# A nanobody against a bacterial KTSC domain-containing protein

Target, the KTSC domain-containing protein: MTIEWINVRSSAIRKIGYDSSSSRMYIDFEDSDPYYTYCGVPQDVFSAFVTAQSVGSHYHQYIKDRYDC

Starting nanobody (VHH): QVQLVETGGGLVQAGGSLRLSCAASGRTISGYVLAWFRQAPGTEREFVALIIISVVIQYADSVKGRFVISRDNDKNMAYLQMNSLKSEDTAIYYCGAMQMAADRPLTEQETYEYWGQGTQVTVSS

The target site comprises strand residues E4 to N7 and Y18, loop residues V8, R9, Q53 and S54, and helical residues Q43, F46, S47, V50, T51 and V55. Initially, the nanobody's CDR1 meets target N7, CDR2 lies across E4, I6, Y18 and F46, and CDR3 reaches V8 and R9. Numbering runs sequentially along each chain, with no antibody scheme.

All structures and binding outcomes here are computer predictions, not measurements. Each mutant is made from the current lead, beginning with the starting nanobody.

## 1. Position 31, serine

G to S at position 31, in CDR1, is predicted to be harmful. The glycine backbone hydrogen-bonds to the backbone of target N7, whereas serine holds no lasting contact. Losing this link to the strand probably outweighs the packing gained elsewhere, and glycine stays.

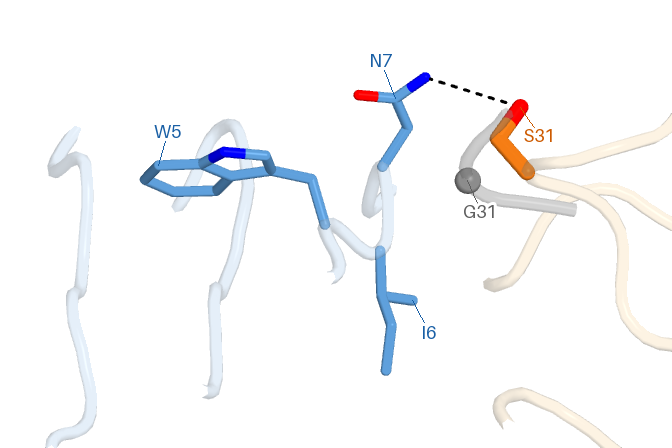
G to S at position 31, with the old residue in gray, the new side chain in orange and target W5, I6 and N7 in blue. Here and below, any dashes link polar atoms that lie close in one sampled model; the discussion ignores those that don't recur across predictions.

## 2. Position 101, isoleucine

A to I at position 101, in CDR3, comes out ahead in the prediction and becomes the current lead. Alanine only grazes target R9, while the larger isoleucine rests against it. Binder M100 also gains a backbone hydrogen bond with target N7, and binder V33 and V56 reach target I6 and V50, respectively. The benefit may therefore combine local packing with a closer fit nearby.

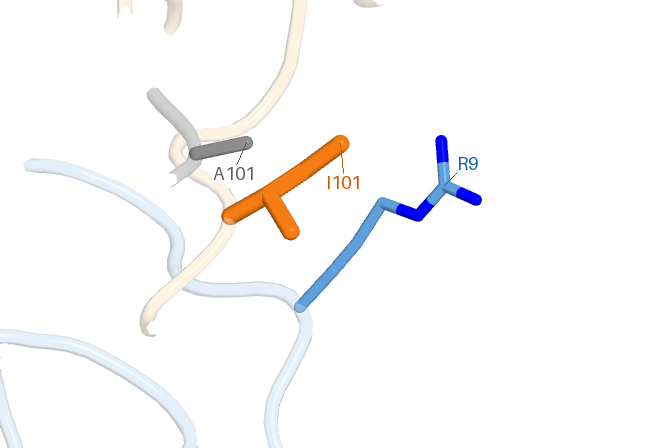
A to I at position 101, beside target R9.

## 3. Position 55, isoleucine

V to I at position 55, in CDR2, is predicted to improve binding and is carried forward. Either side chain lies against target Y18 and Q43, and binder D103 loses a hydrogen bond to target S54. The contacts do not explain the gain, though the extra carbon may fill the same space more snugly.

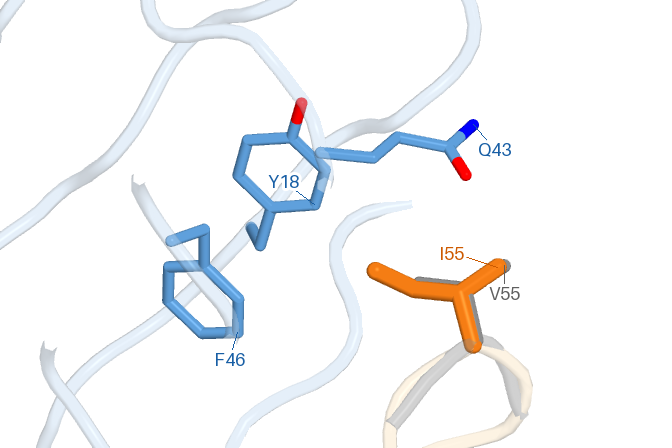
V to I at position 55, with target Y18, Q43 and F46.

## 4. Position 54, aspartate

With S to D at position 54, in CDR2, the mutant comes out behind in the prediction. Serine hydrogen-bonds to target E4 through its backbone and its hydroxyl, while aspartate finds no stable partner. A carboxylate cannot replace the hydroxyl as a donor, and it is probably repelled by the glutamate too.

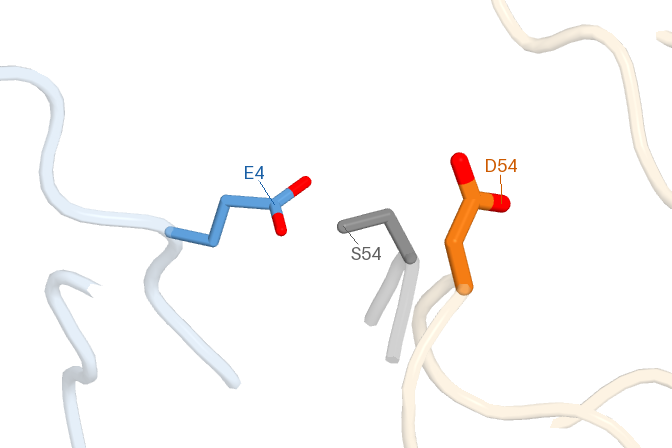
S to D at position 54, near target E4.

## 5. Position 100, glycine

M to G at position 100, in CDR3, is predicted to be helpful, making this mutant the current lead. Methionine sits against target I6, V8 and V50 and pairs its backbone with target N7 and R9. Glycine makes only glancing contact.

In the new lead, however, binder I101 takes over the job. It leaves its packing against target R9, covers target I6, V8, V50 and V55, and forms the backbone bonds to N7 and R9. A flexible glycine plausibly lets the loop shift by one residue, seating isoleucine on this hydrophobic patch.

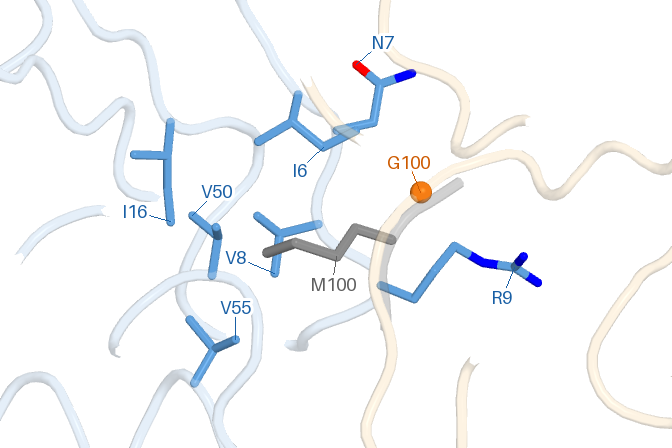
M to G at position 100, with target residues including I6, N7, V8, R9 and V50.

## 6. Position 31, valine

G to V at position 31 is predicted to impair binding severely. Valine leans on target N7 but gives up glycine's backbone hydrogen bonds to it, and binder Q99 loses its hold on target N7 and R9. As with serine, the likely cost is the broken backbone pairing.

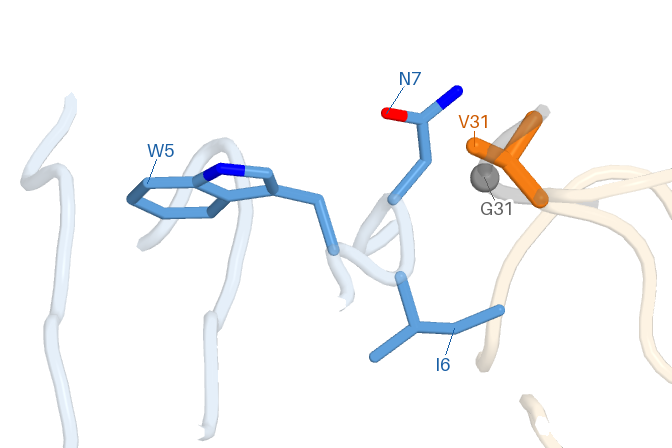
G to V at position 31, alongside target W5, I6 and N7.

## 7. Position 31, leucine

G to L at position 31 is predicted to be harmless but no real improvement, so the current lead keeps glycine. Leucine preserves the backbone pairing with target N7 and lays its side chain against target W5 and N7. Set beside serine and valine, it suggests that the pairing matters more than side-chain size. Binder I53 loses contact with target Y18 here, so that contact appears dispensable.

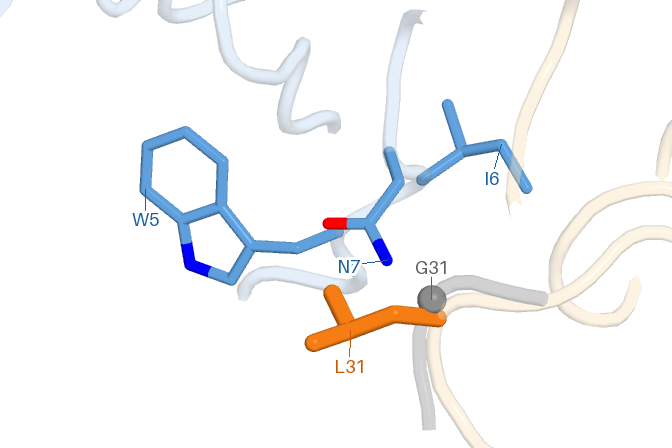
G to L at position 31, alongside target W5, I6 and N7.

## 8. Position 58, leucine

The prediction puts Q to L at position 58, in CDR2, far behind. Glutamine only brushes target T51, and leucine makes no persistent contact, so the local change explains little. The damage may be indirect, since binder G31 loses its hydrogen bonds to target N7.

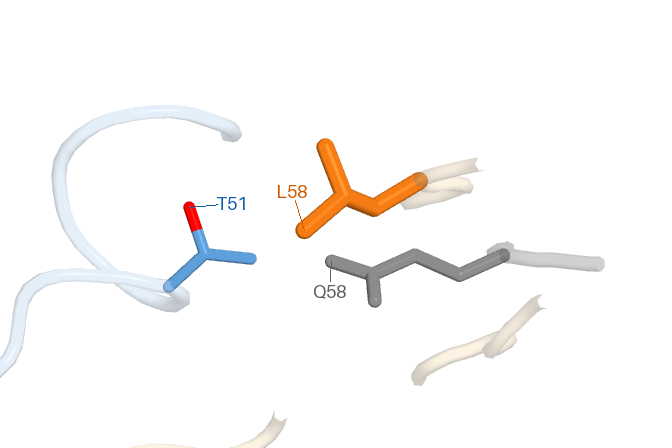
Q to L at position 58, near target T51.

## 9. Position 100, glutamate

G to E at position 100 is predicted to be very harmful. Where glycine hardly meets the target, glutamate contacts target N7 and forms a salt bridge with R9. Meanwhile, binder G31 loses its bonds to target N7, and binder I52 leaves target V50. An attractive charge pair apparently cannot pay for disturbing the surrounding fit.

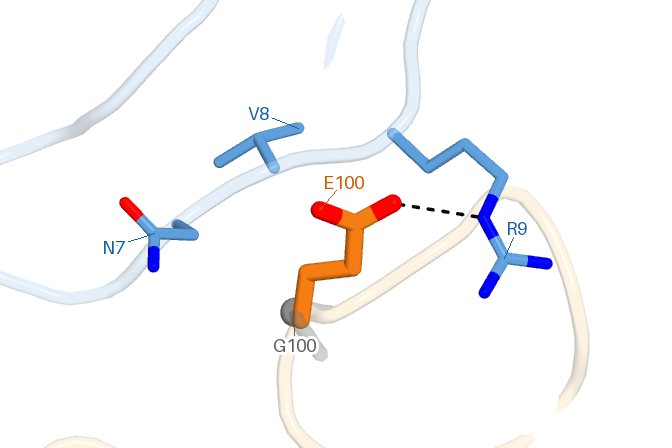
G to E at position 100, with target N7, V8 and R9.

## 10. Position 101, serine

I to S at position 101 falls far behind the current lead in the prediction. Serine keeps the backbone bonds with target N7 and R9 and adds a hydrogen bond to the backbone of target V50. It loses isoleucine's packing against target I6, V8, V50 and V55, which suggests that polar contacts are a poor exchange for burying this nonpolar surface.

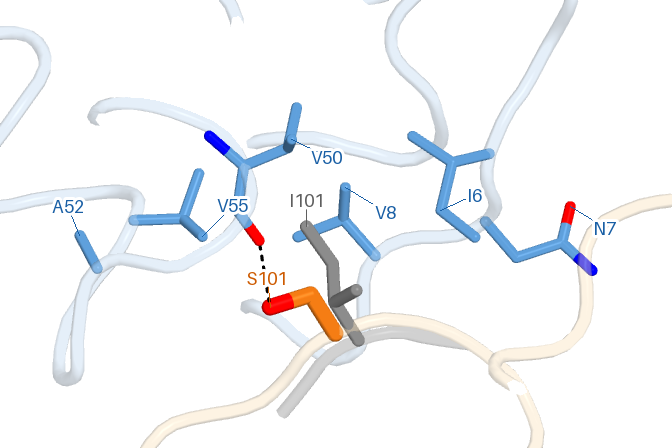
I to S at position 101, among target I6, N7, V8, V50, A52 and V55.

## 11. Position 99, leucine

Q to L at position 99, in CDR3, is predicted to impair binding sharply. Glutamine lies along target R9 and makes a backbone hydrogen bond to target N7. With leucine, the backbone bonds to R9 instead, and binder G31 also loses its bonds to N7. Glutamine may help keep CDR1 and CDR3 arranged around that asparagine.

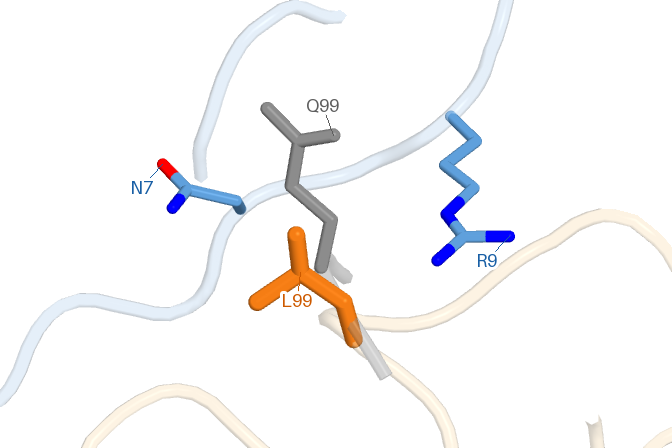
Q to L at position 99, with target N7 and R9.

## 12. Position 54, isoleucine

For S to I at position 54, the predicted harm is large. Serine's hydrogen bonds to target E4 disappear, and isoleucine settles on nothing in return. Because this side chain is uncharged, repulsion cannot be the only hazard here. Loss of the small hydroxyl-bearing residue would account for both this result and the one with aspartate.

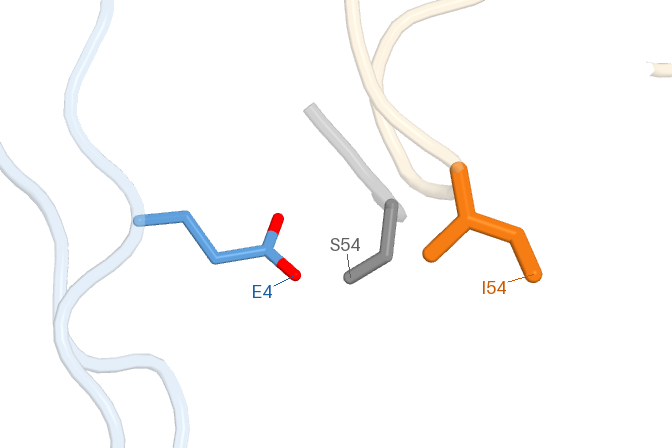
S to I at position 54, near target E4.

## 13. Position 54, tyrosine

S to Y at position 54 comes out far behind in the prediction. Tyrosine merely skims target E4, without serine's hydrogen bonds, and binder G31 loses its bonds to target N7. A hydroxyl alone seems insufficient, probably because the ring carries it too far from the backbone.

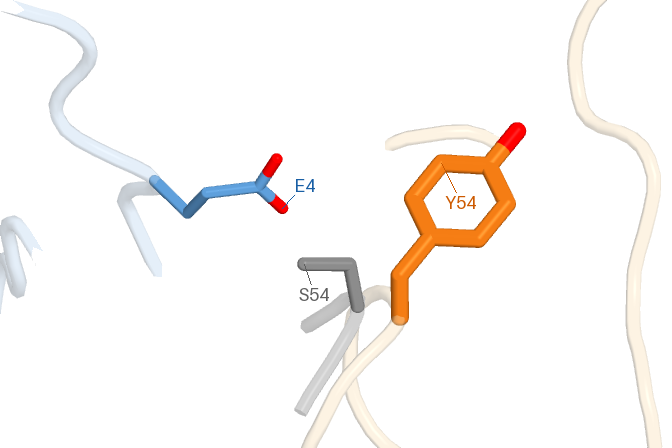
S to Y at position 54, near target E4.

## 14. Position 101, aspartate

I to D at position 101 is predicted to be strongly harmful. Aspartate touches target V8, R9, S10 and V55 and hydrogen-bonds to that valine's backbone, but it abandons target I6 and V50. The backbone pairing with target N7 and R9 slips back to binder G100. The loop seems to shift rather than bury a charge in the hydrophobic patch.

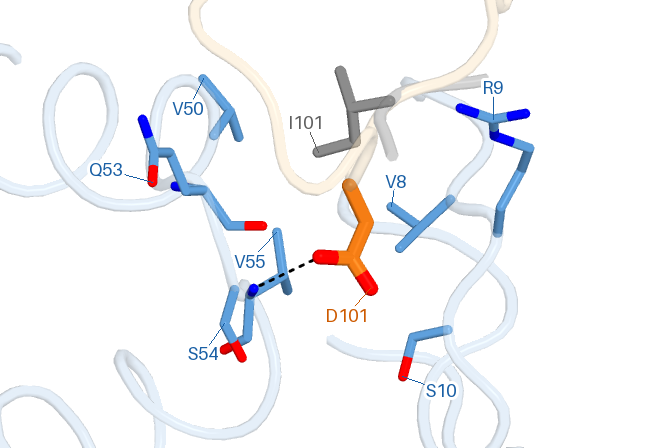
I to D at position 101, with target residues including V8, R9, S10, V50 and V55.

## 15. Position 100, isoleucine

The mutant with G to I at position 100 trails far behind in the prediction. Unlike glycine, the new isoleucine covers target I6, V8 and V50 and pairs with the backbone of N7 and R9, as methionine does before its replacement. Binder I101 loses target I6 and its bond to N7, and returns to lying against R9. A hydrophobic residue at 100 appears to compete with I101 for the patch, restoring the less favorable alignment.

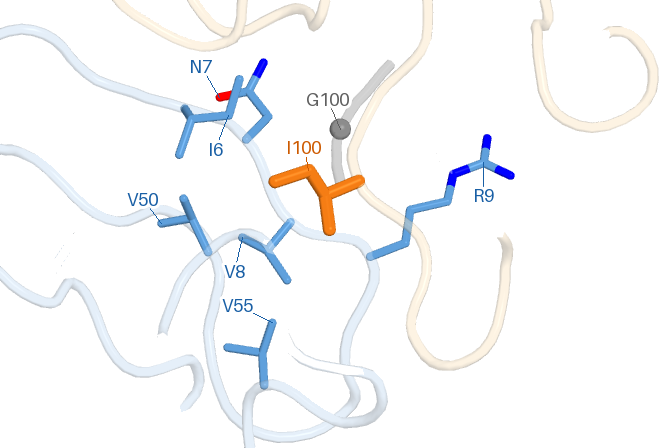
G to I at position 100, among target I6 to R9, V50 and V55.

## 16. Position 54, asparagine

S to N at position 54 is predicted to impair binding greatly. Although asparagine can donate hydrogen bonds, it keeps no hold on target E4, and the links from binder G31 to target N7 go too. Serine's short reach and geometry seem to matter beyond its polarity.

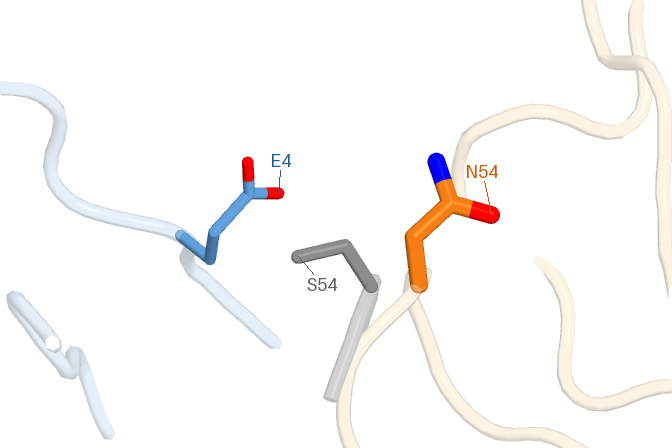
S to N at position 54, near target E4.

## 17. Position 33, phenylalanine

In the prediction, V to F at position 33, in CDR1, lands far behind. Phenylalanine turns valine's marginal contact with target I6 into proper packing, but binder I52 loses target V50 and binder G31 loses a hydrogen bond to target N7. The ring may crowd neighbors that already fit well.

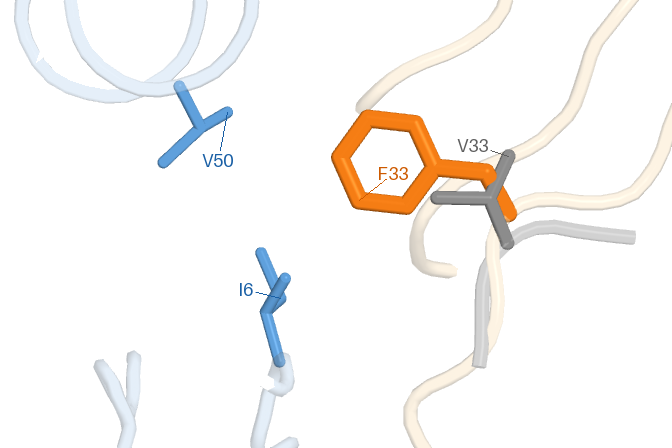
V to F at position 33, with target I6 and V50.

## 18. Position 113, arginine

E to R at position 113, in CDR3, is predicted to be highly harmful. Glutamate forms a salt bridge with target R9, while arginine has no settled target contact. Reversing the charge probably replaces attraction with repulsion, and binder G31 also loses its bonds to target N7.

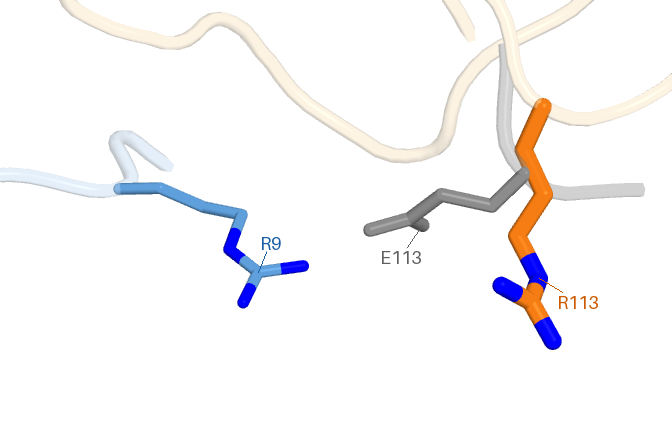
E to R at position 113, near target R9.

## The final design and what the target favors

The best design is mutant 5, which combines V to I at position 55, M to G at position 100 and A to I at position 101. It comes out far ahead of the starting nanobody in the prediction, and its interface is modelled with confidence.

Final nanobody: QVQLVETGGGLVQAGGSLRLSCAASGRTISGYVLAWFRQAPGTEREFVALIIISIVIQYADSVKGRFVISRDNDKNMAYLQMNSLKSEDTAIYYCGAMQGIADRPLTEQETYEYWGQGTQVTVSS

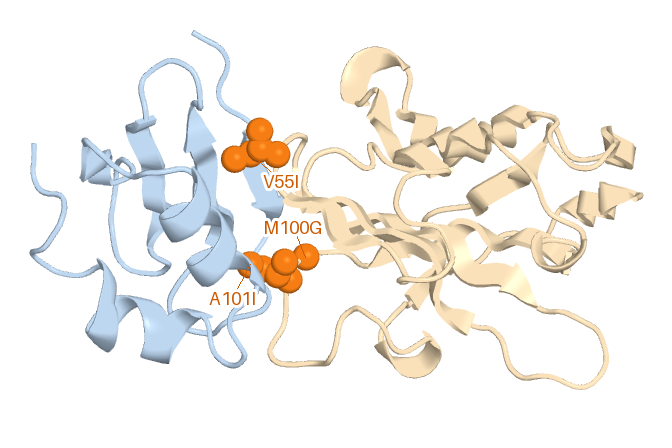
The final complex, with the target in pale blue, the binder in pale orange and side chains that differ from the start as orange spheres.

The predictions favor a binder that pairs with the target's backbone while covering the hydrophobic surface next to it. Binder I101 does both, bonding to target N7 and R9 and packing against target I6, V8, V50 and V55. It fares best after a glycine at 100. Binder position 31 should keep its own backbone pairing with target N7, as glycine and leucine do.

In CDR2, the favored design spreads aliphatic side chains at 52, 53, 55 and 56 over target I6, Y18 and the helix from Q43 to V50, with isoleucine preferred to valine at 55. The polar anchors are binder S54 for target E4, binder Q99 for target N7 and R9, and the acidic binder E113 for target R9.

The predictions disfavor polar or charged residues at binder position 101, larger residues at 100, serine or valine at 31, phenylalanine at 33, leucine at 58 or 99, a positive charge at 113 and every replacement tried at 54. A new local contact seems worth having only when the backbone pairing and the seating of I101 survive it.